Researcher: How does a helical minibinder hold on to a site that mixes greasy side chains and exposed loop backbone with acidic residues and a cluster of arginines? That is the problem posed by this metal-binding protein from Phenylobacterium.

The target sequence is: MKDLSRRDAIWALVIAGLAPARALAESPFTVYRTAGCQCCQAWVSQMESAGYRPRTVIVDDLADVRLRYKIPADLAACHTAVIHGYVVEGHVPAEDVKALLRQRPQAIGIAVPGMPAGAPGMEQADGSREAFITLLLLDGGRRRIFARH

The starting binder, 92 residues long, is: PGRSAEEYRRLFEELARQFERDRREYERRAAGISPELAREVEELFDMGARRFQRYMNSGPANEWMFEQMRAIAAFVRRTAEELIAEYEARQQ

Modeller: The structures here are computed, as is every verdict on whether binding rises, falls or holds; nothing is measured. Initially, binder helix 2 lies against target F132, I133 and nearby loops, while helix 3 runs past target R142, R143 and R144. Each trial makes substitutions in the best design so far.

Researcher: Is binding lost with E82→D?

Modeller: Yes, predicted binding declines sharply. Binder E82, in helix 3, rests against target G141, R142 and R143. Aspartate keeps the charge on a side chain one carbon shorter, yet the variant has no reliable bound structure, so contacts cannot explain the loss. The starting design stays.

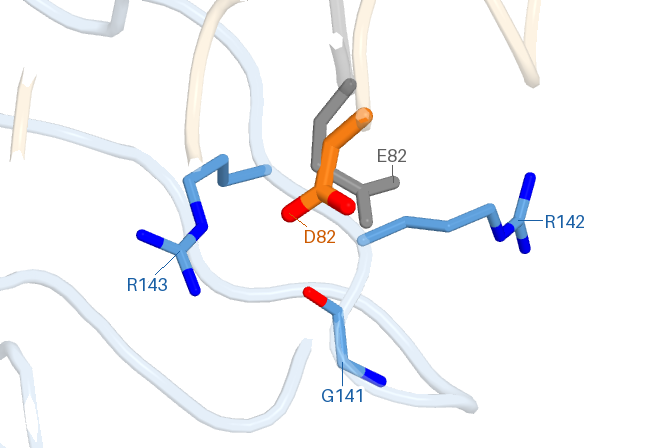
E82→D is shown beside target G141, R142 and R143, with the old side chain gray, the new one orange and target residues blue. Only one of the repeated predictions is pictured each time, with dashes for its possible hydrogen bonds; some don't hold up in repeat predictions, and the text doesn't count them.

Researcher: If we make M47→L, do we lose affinity?

Modeller: No, we gain a great deal in the prediction. In helix 2, leucine sits against target F132 and I133, as methionine does. Its less flexible side chain may cover this hydrophobic patch at a smaller entropic cost. The gain comes even though binder E86 loses its salt bridge to target R142. L47 is carried forward.

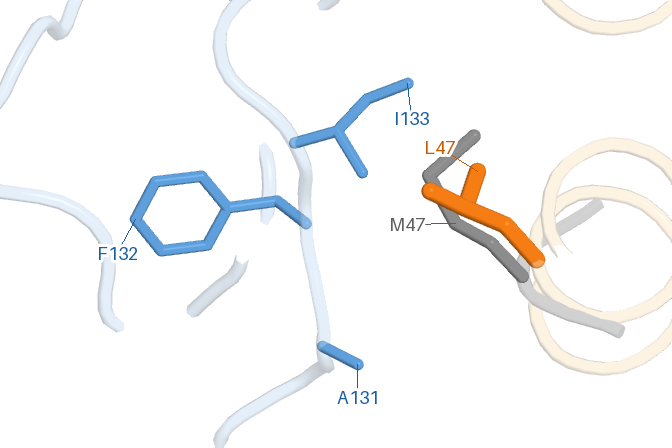
M47→L is shown with target A131, F132 and I133.

Researcher: Say whether A89→R raises binding.

Modeller: It doesn't; computed binding is about flat. Binder A89, late in helix 3, has no lasting target contact. Arginine reaches target R142, bringing like charges together, while binder E86 regains its salt bridge to that residue. These effects may cancel. A89 stays.

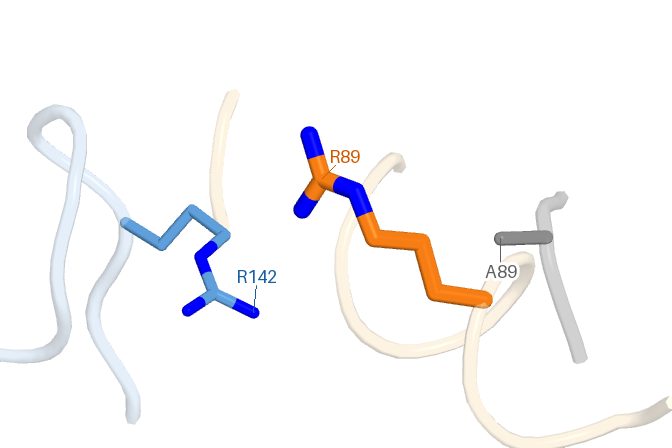
A89→R is shown with target R142.

Researcher: With E40→M + R51→S + R78→N, does the binder become less sticky toward the target?

Modeller: Yes, it is predicted to be far less sticky. Beforehand, in helix 2, E40 touches target I145, and R51 forms a salt bridge with target E130 and a hydrogen bond to the A131 backbone. In helix 3, R78 lies against target D74 and R143. The variant cannot be placed with confidence, and no single substitution can be blamed. None is kept.

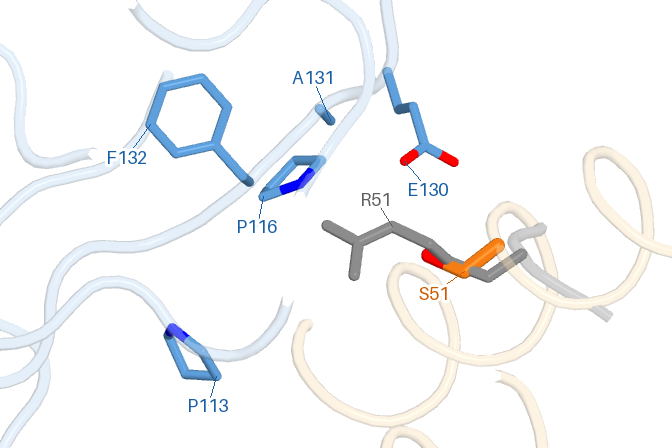
R51→S is laid onto the earlier design's pose near target P116, E130 and A131.

Researcher: Is binding lost with R50→A + R51→Q + Q68→H?

Modeller: No, modelled binding improves. In helix 2, position 50 trades a faint contact with target A131 for one with E130. Q51 gives up arginine's salt bridge and hydrogen bond, only grazing target G114 through P116 and E130. In helix 3, H68 settles against target M115, which Q68 merely brushes. Binder L47 also reaches target A131, and binder R54 swaps a hydrogen bond to target S128 for one to the M115 backbone. Removing two bulky arginines may let the binder seat better, but the credit belongs to the set. All three are carried forward.

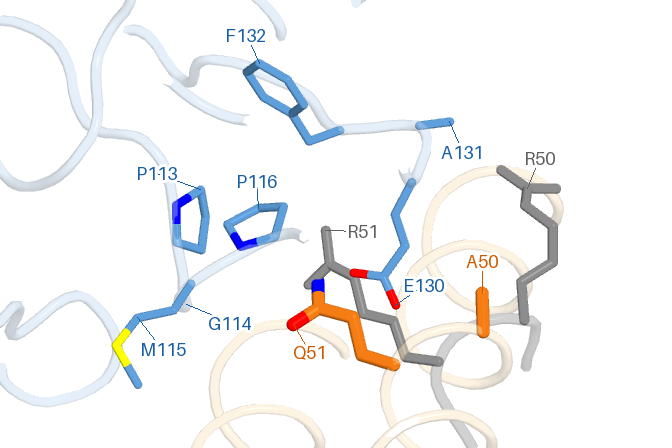
R50→A + R51→Q is shown with target G114, M115, P116, E130 and A131.

Researcher: If we make L47→E + Q51→D + R90→E, do we lose affinity?

Modeller: Yes, predicted affinity falls steeply. Binder L47 covers target A131, F132 and I133, Q51 skims the target's M115 loop, and R90, in helix 3, is near target R144. No dependable complex emerges afterward. Burying a carboxylate on the hydrophobic patch could outweigh any relief of repulsion at position 90, though that is an inference. The set is dropped.

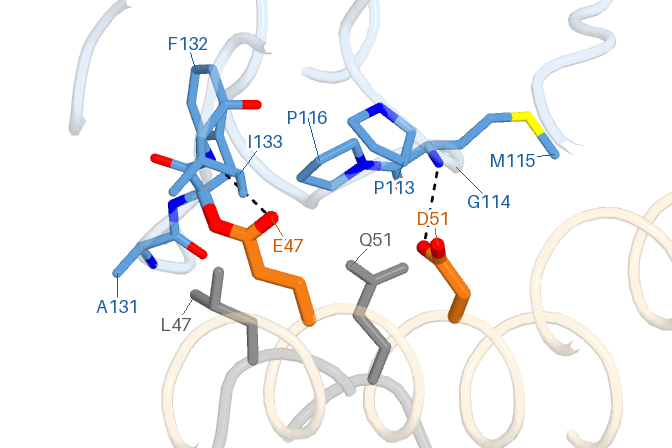
L47→E + Q51→D is shown with target M115, P116, F132 and I133.

Researcher: Say whether Q51→Y + T79→W + E86→D raises binding.

Modeller: It doesn't; it greatly lowers computed binding. In helix 3, T79 hydrogen-bonds to target R143 and E86 forms a salt bridge with target R144, while binder Q51 makes only light contact. Two large rings might crowd the interface, and the shorter acid might fall short, but the variant's placement is too uncertain to tell. None is kept.

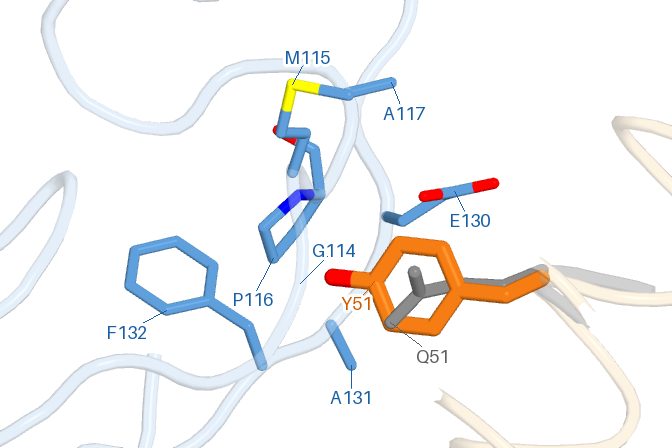
Q51→Y is laid onto the earlier design's pose near target M115, P116 and E130.

Researcher: Does A5→P + L47→M + F75→A + V76→M make the binder less sticky?

Modeller: No, it is expected to be stickier. In helix 3, A75 keeps phenylalanine's contacts with target D74 and P113, and M76 reaches P113, whereas valine has no steady contact. Shifting bulk between these neighbours may suit the proline ring. M47 touches the same residues as leucine, and position 5, in helix 1, stays out of contact. Binder Q51 gains a hydrogen bond to the target M115 backbone, and binder E40 leaves target I145 for a salt bridge with R148, although T79 loses its hydrogen bond. All four are carried forward, without showing that the return to methionine itself helps.

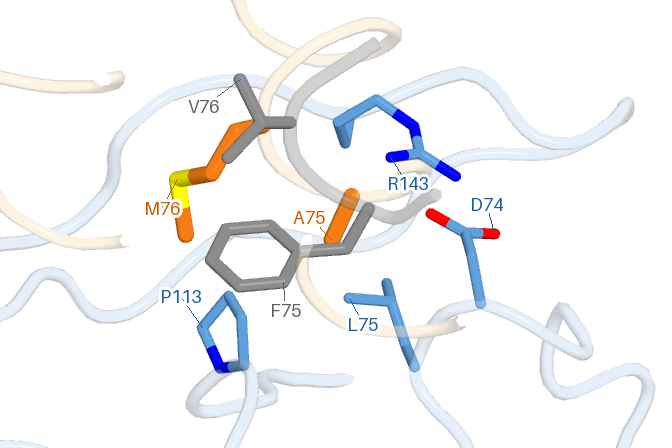
F75→A + V76→M is shown with target D74, L75, P113 and R143.

Researcher: Is binding lost with F52→L + A73→K + E82→S?

Modeller: No, it is roughly preserved in the prediction. Binder positions 52, in helix 2, and 73, in helix 3, make no steady target contact before or after. S82 loses glutamate's contact with target R142 but hydrogen-bonds to the R143 backbone, which may compensate. The best design so far is unchanged.

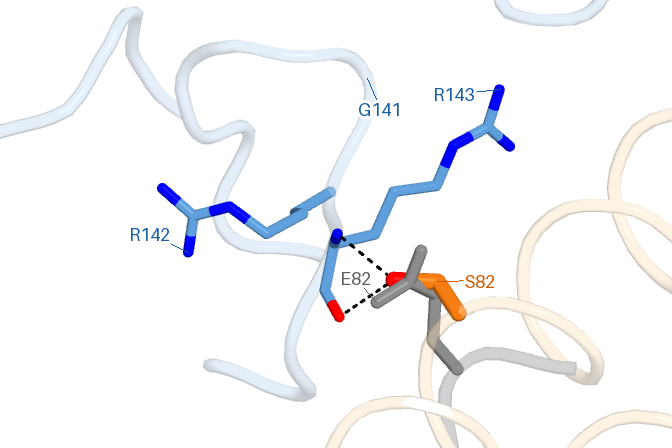
E82→S is shown with target G141, R142 and R143.

Researcher: If we make E40→S + M47→Y + E82→P + E86→T, do we lose affinity?

Modeller: Yes, modelled affinity falls a long way. The set removes three binder acids facing target arginines, including E40, the partner of R148. Tyrosine may fit poorly where M47 meets target F132 and I133, and proline may distort helix 3. With no trustworthy bound structure, these remain possibilities. The set is dropped.

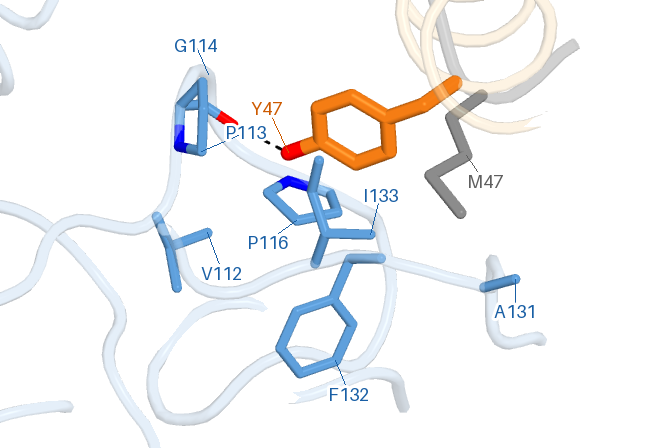
M47→Y is shown with target P113, A131, F132 and I133.

Researcher: Say whether A50→R + Y55→W + A74→R raises binding.

Modeller: It doesn't; it lowers predicted binding. Binder R50 adds a hydrogen bond to the target A131 backbone, and W55, in helix 2, keeps tyrosine's contact with target M115. R74, in helix 3, leans on target D74, which alanine only grazes. However, binder A71 and A75 lose D74, and binder M47 loses A131 while gaining target P113. The larger side chains may disturb their neighbours' fit. None is kept.

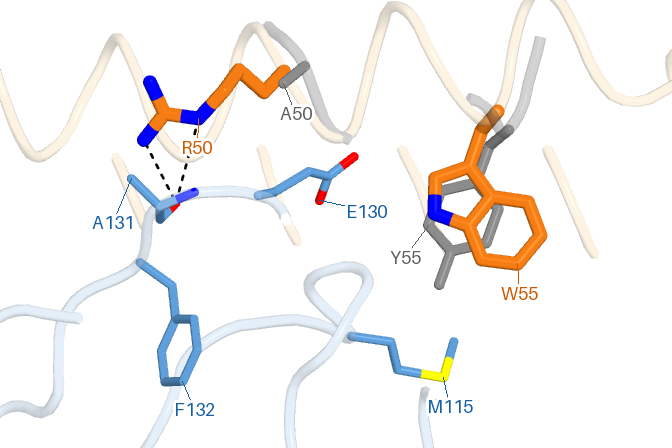
A50→R + Y55→W is shown with target M115, E130, A131 and F132.

Researcher: With Q51→Y + I72→S + A74→H + E82→Y, is the binder less sticky?

Modeller: Yes, much less sticky, as computed. Binder Y51 lies against target E130, giving up glutamine's hydrogen bond to the M115 backbone, and binder R54 loses its bond there too. In helix 3, I72 rests on target G114, whereas serine only skims that loop. Binder H74 gains closer contact with target D74, and Y82 still meets target R142 and R143. A looser hold on the loop is a plausible cause. The set is dropped.

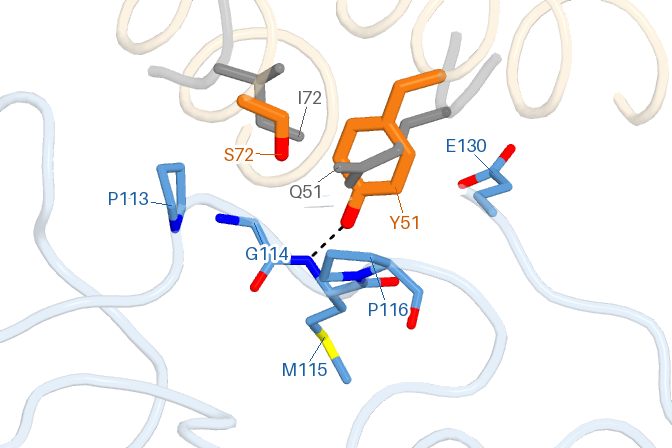
Q51→Y + I72→S is shown with target G114, M115, P116 and E130.

Researcher: Is binding lost with E82→S alone?

Modeller: No, predicted binding is about the same. Serine again exchanges contact with target R142 for a hydrogen bond to the R143 backbone. Position 82 thus seems to need neither charge nor length in this design, so shortening alone is a poor explanation for the aspartate result. E82 stays.

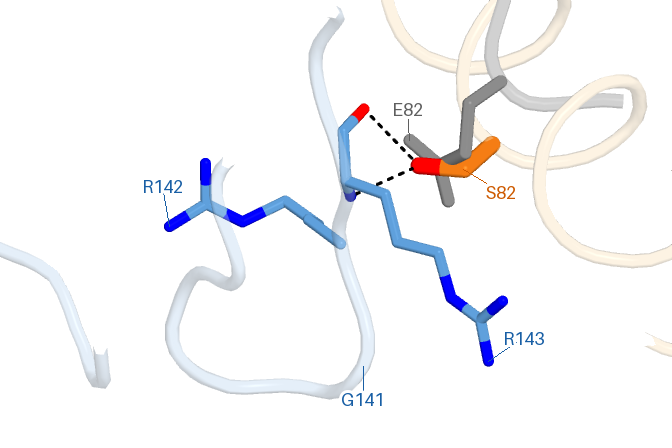
E82→S is shown beside target G141, R142 and R143.

Researcher: If we make R78→E + E82→K + E86→I, do we lose affinity?

Modeller: Yes, computed affinity drops heavily. Binder R78 lies against target D74 and R143, E82 against target R142 and R143, and E86 just reaches target R144. The variant has no convincing placement. Lysine may be repelled by the arginines, and glutamate at 78 by D74, despite its attraction to R143. None is kept.

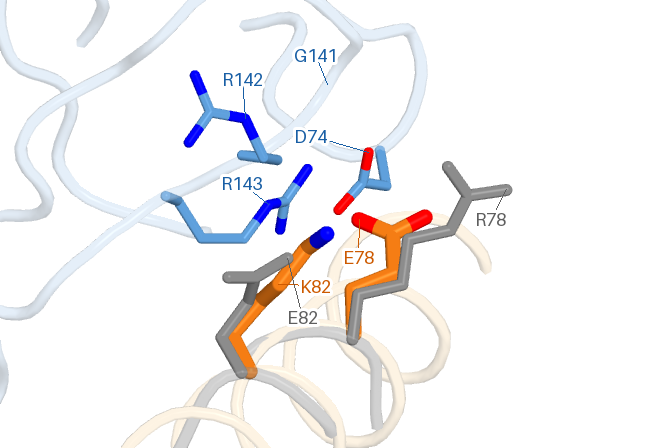
R78→E + E82→K is laid onto the earlier design's pose near target D74, R142 and R143.

Researcher: Say whether R24→P raises binding.

Modeller: It doesn't; modelled binding is essentially flat. Neither residue at this helix 1 position steadily touches the target, though binder R78 gains a hydrogen bond to the target G141 backbone. Proline often destabilizes helices, so it could still harm folding. R24 stays.

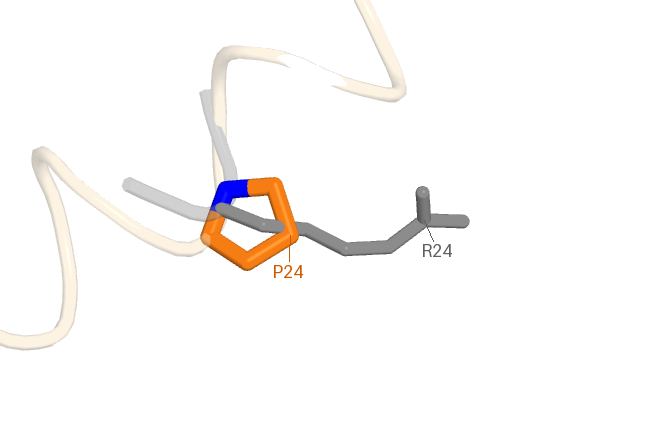
R24→P is shown with no target residue close enough to draw.

Researcher: Does R54→M + Y55→I + R78→Q + E82→R make the binder less sticky?

Modeller: Yes, it is predicted to be far less sticky. Methionine cannot reproduce binder R54's salt bridge with target E130 or its hydrogen bond to the M115 backbone. The set also replaces Y55 against target M115 and R78 against target D74, and puts a positive charge beside target R142 and R143. No reliable complex is available to separate these effects, and the set is dropped.

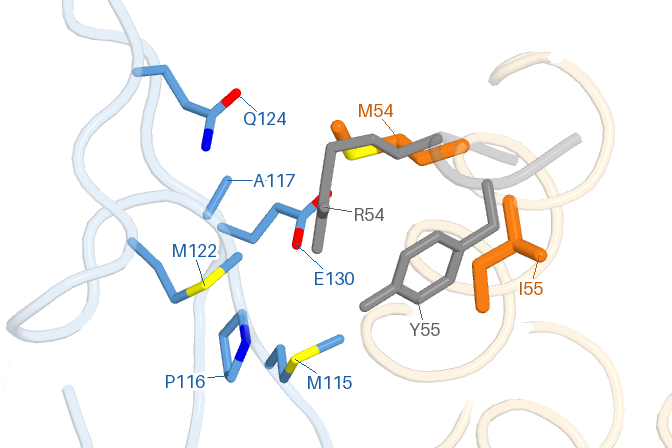
R54→M + Y55→I is laid onto the earlier design's pose near target M115, A117 and E130.

Researcher: Which design is best overall?

Modeller: The one carrying A5→P + R50→A + R51→Q + Q68→H + F75→A + V76→M, with methionine restored at 47. It is predicted to bind far better than the start, with a confidently modelled interface.

Its sequence is: PGRSPEEYRRLFEELARQFERDRREYERRAAGISPELAREVEELFDMGAAQFQRYMNSGPANEWMFEHMRAIAAAMRRTAEELIAEYEARQQ

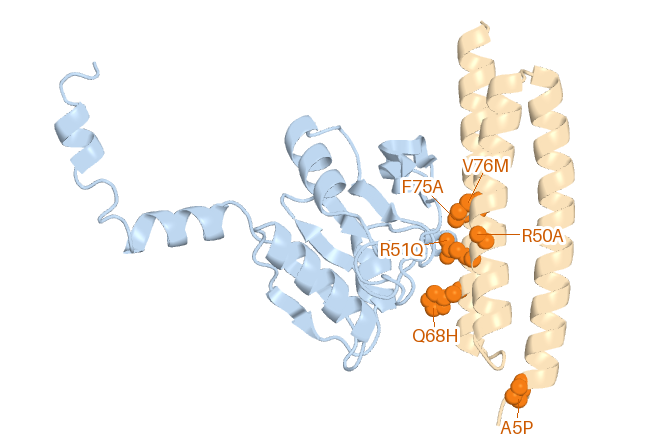
The final complex is shown with the target pale blue, the binder pale orange and side chains that differ from the start as orange spheres.

Researcher: What does this target want from a binder?

Modeller: The predictions favor a nonaromatic hydrophobic residue at binder position 47, against target F132 and I133, with leucine beating methionine in the only isolated comparison. They also favor a close fit to the target loop from P113 to A117: binder Q51 and R54 donate hydrogen bonds to its backbone, while Y55, W64, I72 and M76 supply nonpolar surface, with small alanines at 50 and 75. Binder R54 and E40 pair with target E130 and R148, respectively. Facing the target's arginines, position 82 accepts glutamate or serine.

The predictions disfavor aspartate at 82. On the weaker evidence of combined substitutions, they also argue against a positive charge or proline there, an acid or aromatic ring at 47 or 51, and stripping away the side chains that hold the loop.